Researcher: The target is an EF-hand domain-containing protein from Actinomycetes.

Target sequence: MQLRKLDKAFSHLDADGSGFVERQDLNNLGVRLLANFGTAHDAPKAQRIAEDFALFWQELAKALDVDQDERLTRQEWRQGMTSAFVHGDAFDRSFRPGALAVLRLADTDDDGRVSRDEFAAMQRAFGTPAGEINLAFDRLDADEDGYLTIDELMVGVRQFYIGADETAPGNWFFGTV

Starting minibinder sequence: SKREELLENMIKSAKEAIEIYEDQLEKLESGEVEVEQLPLQLDEEELKERIKILKKFLKRLKEDLEEEIEKEEEEERRR

Predicted starting complex, target first:
């Protein structure tokens, strides 16, 4: 399951199916996210995402001992993600900031919660098919109040990217795996 | 300026994202590929909606960049 989750994350970045992920793919994802929330005029959020995605990429490149200008194959992506974040200690330092920036972008009224519609907008930016978005939200929304807190979403993010529990709701954060 | 550079980079990225989705939409519409062959398996309706959102965003980015350039030119004339 863990490799399939890493492969799904690879596909979020390799949107054209080239078989490689590079720094520009993170920039493209950042723009897809900003576009779905209509935040072109909000330079602080755009700048924060750019900075925190750069931090993630720097850590990934360091784990693979490659230049930041390198493009990564699927196998290199699996190796770097596993080394730095799944089995390594860099998640809180170098992955979580970018994830948090995305979740705070989705929390458009800054009340610490993400609605179903805001979650759907985020999921569309990653490329999750429309038919899978509601299922993903429902699995995470254990109390069925139609909102997910930033903390609940971060638990789901952690379960998806680095979690080993195959029953955890976050395994389906981006739909089927 | 930093803001101008940020806007230019976002414009580049928005154009790339649009081109990727438009190419996939064209391949689906022509019958060259099926949905299951696409990297994220997005159908025609999903692709069209995402392209629409990105084009609206791109238009806004270009307007913001134009405003930023005008603001910098006005500042230079005041010097």
């Amino acid at each position: 399951m863990q490799l399939r989750k890493l492969d799904k994350a690879f596909s979020h970045l390799d949107a054209d199916g080239s078989g490689f992920v590079e720094r520009q793919d993170l920039n493209n994802l950042g723009v897809r996210l900003l576009a779905n929330f209509g935040t072109a005029h909000d330079a602080p959020k755009a700048q924060r995402i750019a900075e925190d995605f750069a931090l993630f990429w720097q850590e990934l490149a360091k784990a693979l001992d490659v230049d930041q200008d390198e493009r990564l194959t699927r196998q290199e992506w699996r190796q770097g993600m596993t080394s730095a974040f799944v089995h390594g200690d860099a998640f809180d330092r170098s992955f979580r900031p970018g994830a948090l920036a995305v979740l705070r972008l989705a929390d458009t009224d800054d009340d610490g919660r993400v609605s179903r519609d805001e979650f759907a907008a985020m999921q569309r930016a990653f490329g999750t098919p429309a038919g899978e978005i509601n299922l993903a939200f429902d699995r995470l929304d254990a109390d069925e109040d139609g909102y997910l807190t930033i903390d609940e979403l971060m638990v789901g993010v952690r379960q998806f990217y680095i979690g080993a529990d195959e029953t955890a709701p976050g395994n389906w954060f981006f739909g089927t795996v | 300026s930093k803001r101008e550079e940020l806007l230019e980079n976002m414009i580049k990225s928005a154009k790339e994202a649009i081109e990727i989705y438009e190419d996939q939409l064209e391949k689906l519409e022509s019958g060259e590929v099926e949905v299951e062959q696409l990297p994220l398996q997005l159908d025609e309706e999903e692709l069209k909606e995402r392209i629409k959102i990105l084009k609206k965003f791109l238009k806004r980015l270009k307007e913001d960049l134009e405003e930023e350039i005008e603001k910098e030119e006005e500042e230079e004339r005041r010097r």

Modeller: All structures and outcomes here are computed predictions, with no experimental check behind them.

Researcher: What does Leu54Tyr, in the binder's second helix, do?

Modeller: It is predicted to weaken binding, so the starting design stays. Tyrosine keeps leucine's contact with target Arg32 and also reaches Ala35, but binder Ile20 loses touch with target Ala15. The larger ring may shift how the binder sits.

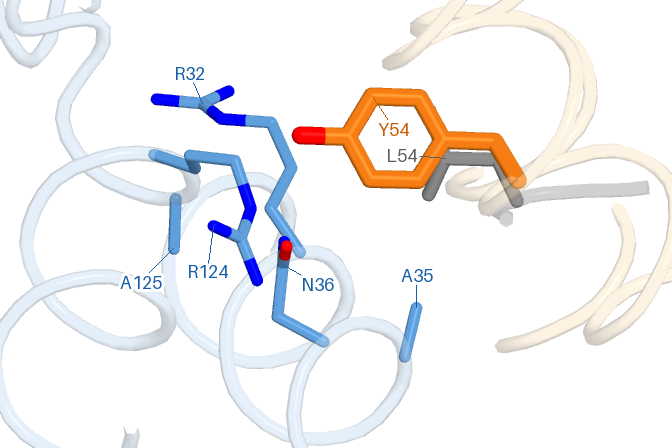
Leu54Tyr, with the old side chain in gray, the new one in orange and target residues, including Arg32 and Ala35, in blue. Dashes in these pictures mark polar contacts in a single prediction; some don't hold up in repeat predictions, and the text doesn't count them.

Researcher: What about Met10Phe and Ser13Leu in the first helix, with Phe57Met in the second?

Modeller: That trial comes out far behind the start in the prediction. Phe10 adds contact with target Leu34, but Leu13 cannot make serine's hydrogen bonds to target Gln24 and Asn28, and Met57 loses the ring's contacts with target Val31 and Leu34. No single replacement can be blamed.

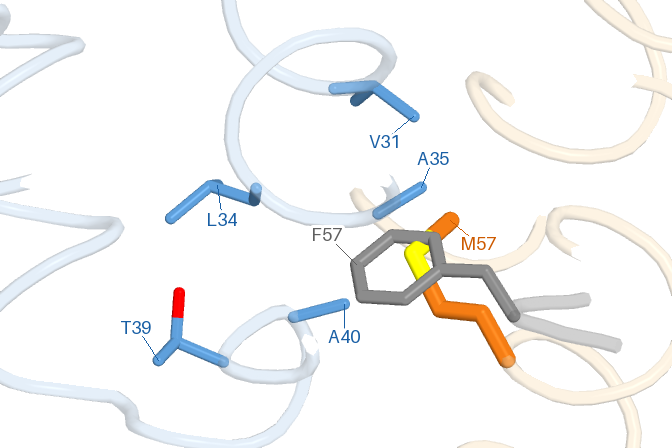
Phe57Met beside target Val31, Leu34, Ala35 and Ala40.

Researcher: And Leu6Arg and Ile20Leu in the first helix, with Pro39Ser in the loop?

Modeller: Together they are predicted to strengthen binding, and all are carried forward. Where Leu6 only grazes the target, Arg6 hydrogen-bonds to the backbone of its His41. Leu20 keeps isoleucine's contacts with target Ala15 and Asp16, and Ser39 adds a hydrogen bond to the Ala15 backbone that proline cannot offer. The new polar contacts may contribute, but this trial does not separate them.

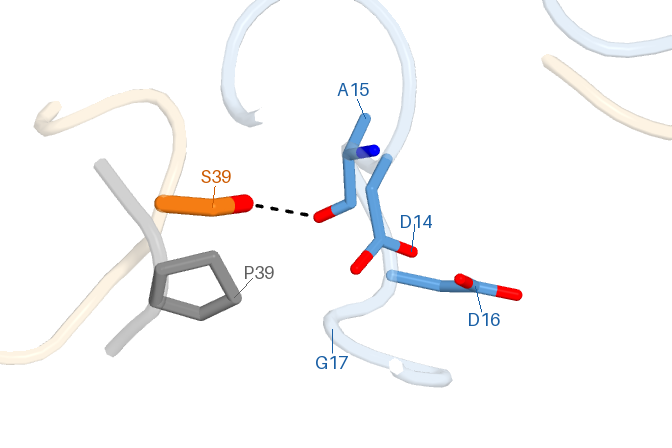
Pro39Ser beside the target loop from Asp14 to Gly17.

Researcher: How does Arg50Gln, in the second helix, compare with the best design so far?

Modeller: The modelled interaction gets stronger, and Gln50 is kept. Before the replacement, binder Arg50 lies against target Asn36, close to the positive charge of target Arg124. Neutral glutamine probably relieves that repulsion, and its amide hydrogen-bonds to Asn36.

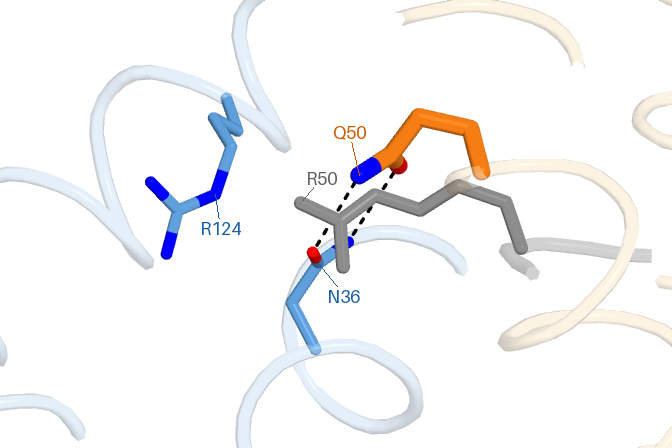
Arg50Gln with target Asn36 and Arg124.

Researcher: What happens with Ala17Ile in the first helix?

Modeller: It is expected to help, and it joins the best design so far. Alanine hardly reaches target Arg32, whereas isoleucine rests against Asn28, Val31 and Arg32, suggesting that it fills spare room along that target helix. Binder Asp64 also gains a hydrogen bond to target His41, although some packing elsewhere is lost.

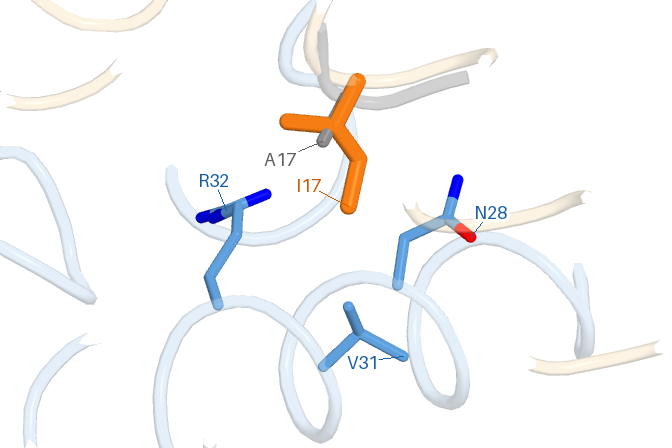
Ala17Ile with target Asn28, Val31 and Arg32.

Researcher: What about Glu16Asp in the first helix, with Leu40Ile and Leu42Gln in the loop?

Modeller: Predicted binding is about the same, so they are not kept. Ile40 meets target His12, Ala15 and Gly127 just as leucine does, and Gln42 still touches Gly127. Shortening binder Glu16 removes only marginal contact. Binder Ser13 and Ser39 lose some contact, at no apparent net cost.

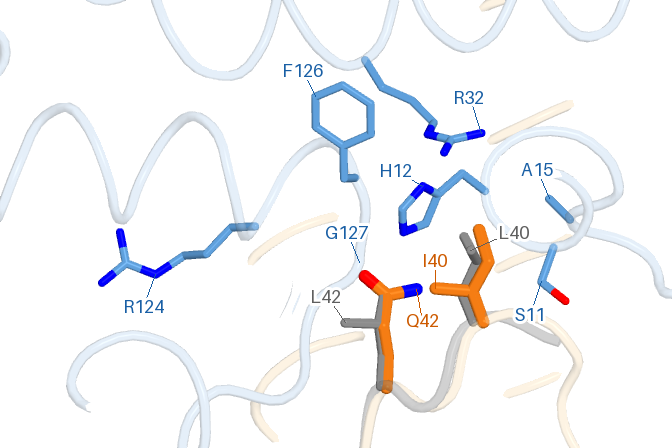
Leu40Ile and Leu42Gln near target His12, Ala15 and Gly127.

Researcher: And Ser13Trp, Ser39Asp and Leu40Asp?

Modeller: This combination is predicted to impair binding and is dropped. Trp13 still hydrogen-bonds to target Gln24, but not to Asn28. Asp39 loses serine's hydrogen bonds, which in the best design so far go to the backbone of target Ser11 and Asp14. Asp40 trades leucine's packing for a salt bridge with target Lys8, which may be too little compensation.

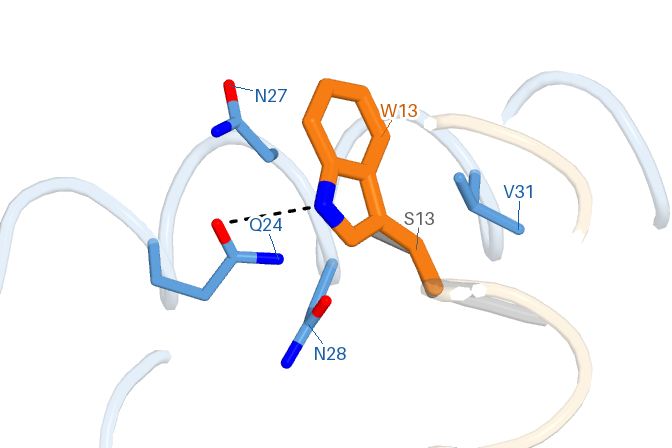
Ser13Trp with target Gln24, Asn27, Asn28 and Val31.

Researcher: How do Leu20His and Leu40His fare with Ile53Phe in the second helix?

Modeller: They come out behind in the prediction. His20 hydrogen-bonds to the target backbone at Ala15, and His40 at Ser11 and His12, while Phe53 keeps isoleucine's contacts with target Ala35 and Asn36. However, binder Gln24 loses its bond to target Ala15, and binder Ser39 its bond to target Ser11. The histidines may simply displace existing partners.

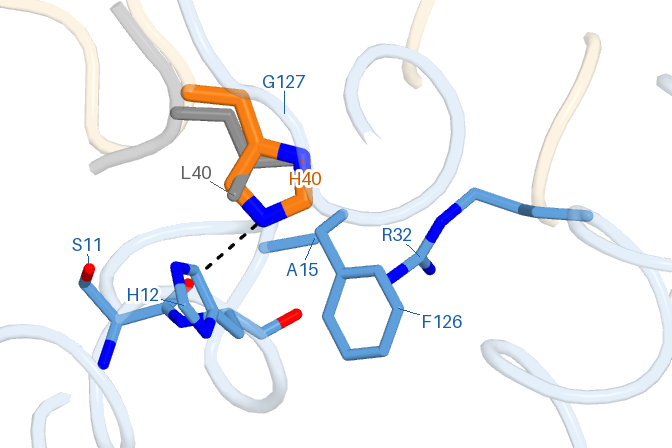
Leu40His with target Ser11, His12, Ala15 and Gly127.

Researcher: What does Arg60Thr do in the second helix?

Modeller: The modelled interaction is essentially unchanged, and Arg60 stays. Neither side chain has a lasting contact with the target in this design, so there is probably little to gain or lose.

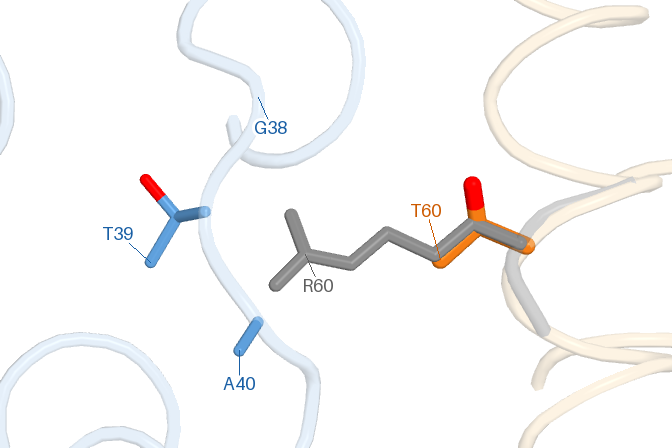
Arg60Thr with target Gly38, Thr39 and Ala40.

Researcher: And Ser13Val on its own?

Modeller: It comes out level in the prediction, so serine stays. Valine gives up the hydrogen bonds to target Gln24 and Asn28 but still touches Val31, and binder Leu54 gains contact with target Ala35. Those bonds therefore look dispensable, at least with a compact substitute.

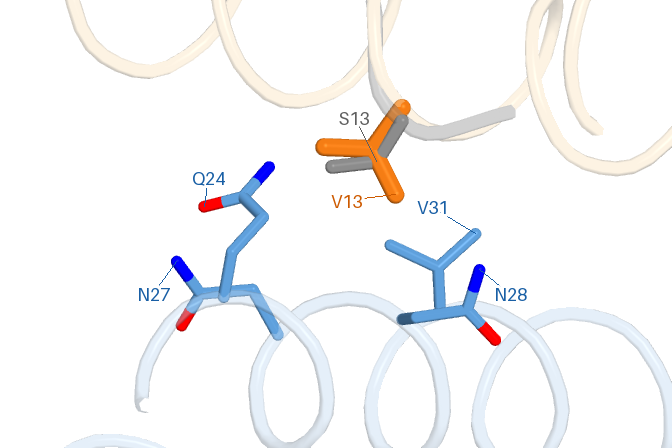
Ser13Val with target Gln24, Asn28 and Val31.

Researcher: What about Glu46Asp in the second helix?

Modeller: It is expected to make little difference and is not kept. Glutamate lies against target Pro129 and Ala130 and hydrogen-bonds to the Ala130 backbone. The shorter aspartate only brushes them, which suggests these contacts add little.

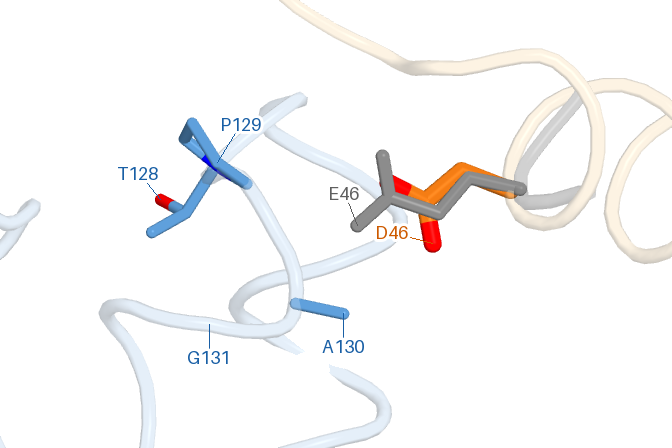
Glu46Asp near target Pro129 and Ala130.

Researcher: How about Ser39Lys, Leu40Tyr and Glu46Lys together?

Modeller: The modelled interaction gets weaker. Lys39 keeps only the backbone bond to target Ser11. Tyr40 leaves target His12 and Ala15 and hydrogen-bonds to Arg32, while binder Leu20 loses target Ala15 and Asp16. Lys46 gives up glutamate's contacts and puts a positive charge near target Arg124. Both repulsion and lost packing could contribute.

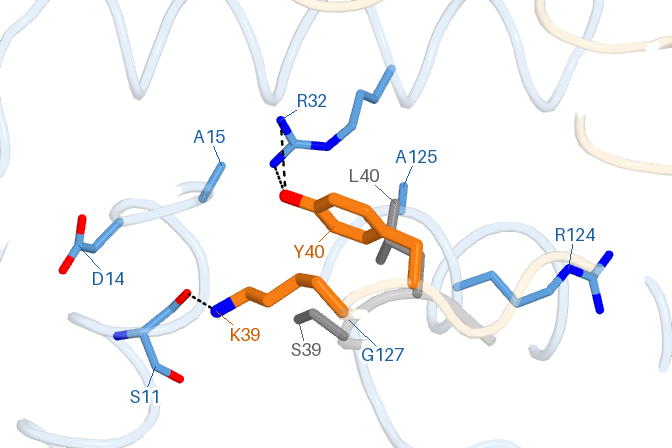
Leu40Tyr and Ser39Lys near target Ser11, Ala15 and Arg32, with the old binder laid onto the new pose.

Researcher: And Ser39Asn, Leu42Lys and Glu46Arg?

Modeller: These are expected to hurt. Asn39 and Lys42 make no stable target contact, unlike the residues they replace, and binder Leu40 loses target His12. Arg46 loses the bond to target Ala130 and only skims Arg124, Gly127 and Thr128. The binder's loop seems to loosen, and added positive charge may suit this region poorly.

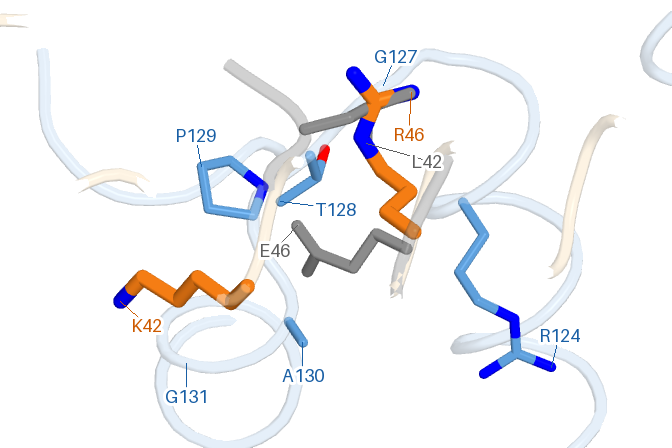
Glu46Arg and Leu42Lys with target Arg124 and Gly127 through Gly131.

Researcher: What of Ser13Asp and Gln24Tyr in the binder's first helix, with Gln41Ile in its loop?

Modeller: The set is predicted to weaken binding. Tyr24 preserves the backbone bond to target Ala15, and Ile41 firms up a faint contact with target Pro129. Asp13 keeps the bond to target Gln24 but loses Asn28 and Val31. The visible losses are at binder position 13, though the trial does not isolate it.

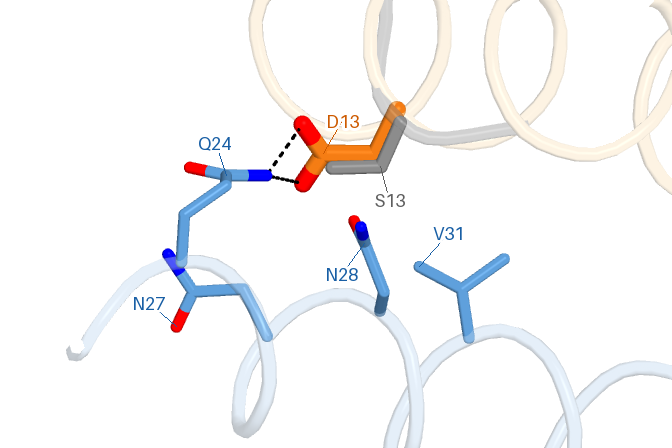
Ser13Asp with target Gln24, Asn28 and Val31.

Researcher: What does Leu20Arg do?

Modeller: Predicted binding hardly moves, and leucine stays. Arginine forms a salt bridge with target Asp16 but gives up contact with Ala15, and binder Ser13, Leu40 and Asp64 also lose contacts. The gain and the losses may cancel.

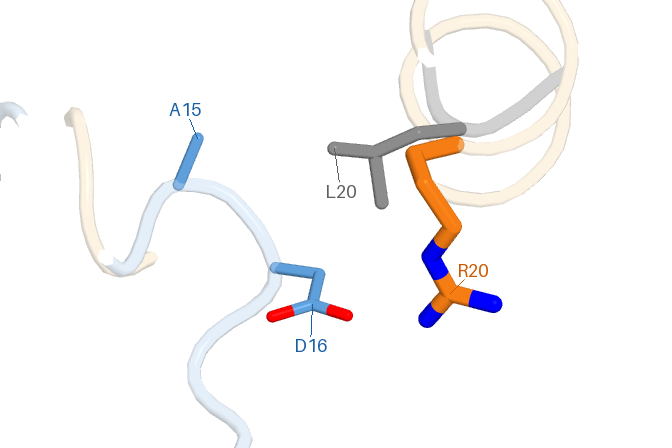
Leu20Arg with target Ala15 and Asp16.

Researcher: And Ser39Pro, which restores the starting residue?

Modeller: It roughly ties with the best design so far in the prediction, so Ser39 remains. Proline loses the backbone bonds to target Ser11 and Asp14 but sits against Ala15 and Gly17. Serine's hydrogen bonds thus seem unnecessary here, which cautions against crediting it for the earlier joint gain.

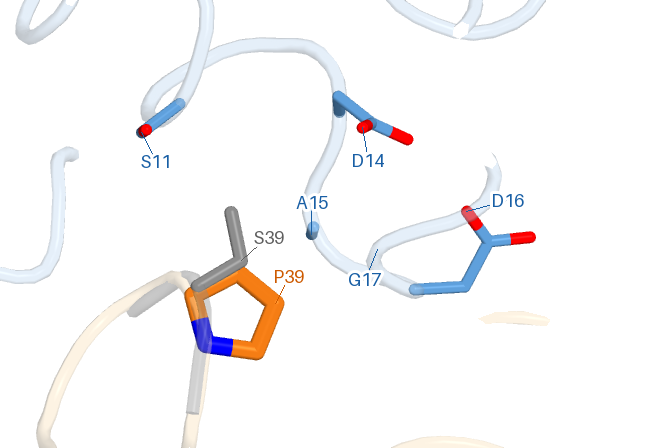
Ser39Pro with target Ser11, Asp14, Ala15 and Gly17.

Researcher: What about Glu26Lys in the first helix, with Glu46Asp and Phe57Tyr?

Modeller: They leave the modelled interaction about as it is and are not kept. Binder position 26 has no lasting target contact either way, and Asp46 again only grazes target Pro129 and Ala130. Tyr57 keeps target Leu34 and Ala35, exchanging Val31 for Gly38 and a hydrogen bond to the Thr39 backbone. Another aromatic ring appears acceptable there.

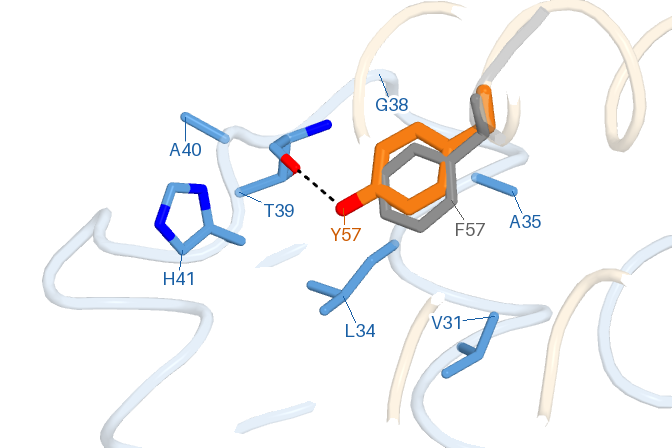
Phe57Tyr with target Val31, Leu34, Ala35, Gly38 and Thr39.

Researcher: Which design is best overall?

Modeller: The one carrying Leu6Arg, Ala17Ile, Ile20Leu, Pro39Ser and Arg50Gln. It comes out far ahead of the start in the prediction, and its interface is modelled with confidence.

Final sequence: SKREERLENMIKSAKEIIELYEDQLEKLESGEVEVEQLSLQLDEEELKEQIKILKKFLKRLKEDLEEEIEKEEEEERRR

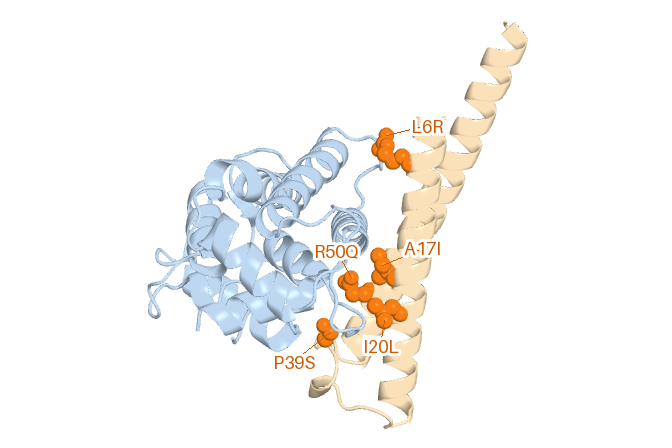
The final complex, with the target in pale blue, the binder in pale orange and the side chains that differ from the start as orange spheres.

Researcher: What does this target want from a binder?

Modeller: The predictions favor nonpolar packing along the target helix from Asn28 to Asn36, supplied by binder Ile17, Ile53 and an aromatic ring at 57. The clearest gains, each from a single replacement, are a larger aliphatic side chain at 17 and a neutral hydrogen-bonding one at 50, beside target Asn36 and Arg124.

Around target His12, Ala15 and Asp16, they favor leucine or isoleucine at binder position 40 and leucine at 20, where arginine also serves, while binder Gln24 bonds to the target backbone. Compact residues suit binder positions 13 and 39: serine or valine at the former, serine or proline at the latter. Binder Leu7, Met10 and Asp64 meet target His41, though their individual contributions are untested, and the Arg6 bond is no longer seen in the final interface.

The predictions argue against positive charge near target Arg124, so either acidic residue is the safer choice at binder position 46. They also disfavor tyrosine at 54. Bulky or charged residues at 13 and polar ones at 40 appear only in combinations that fall behind, so those warnings are less certain. A new hydrogen bond or salt bridge is not necessarily expected to help when it costs existing contacts.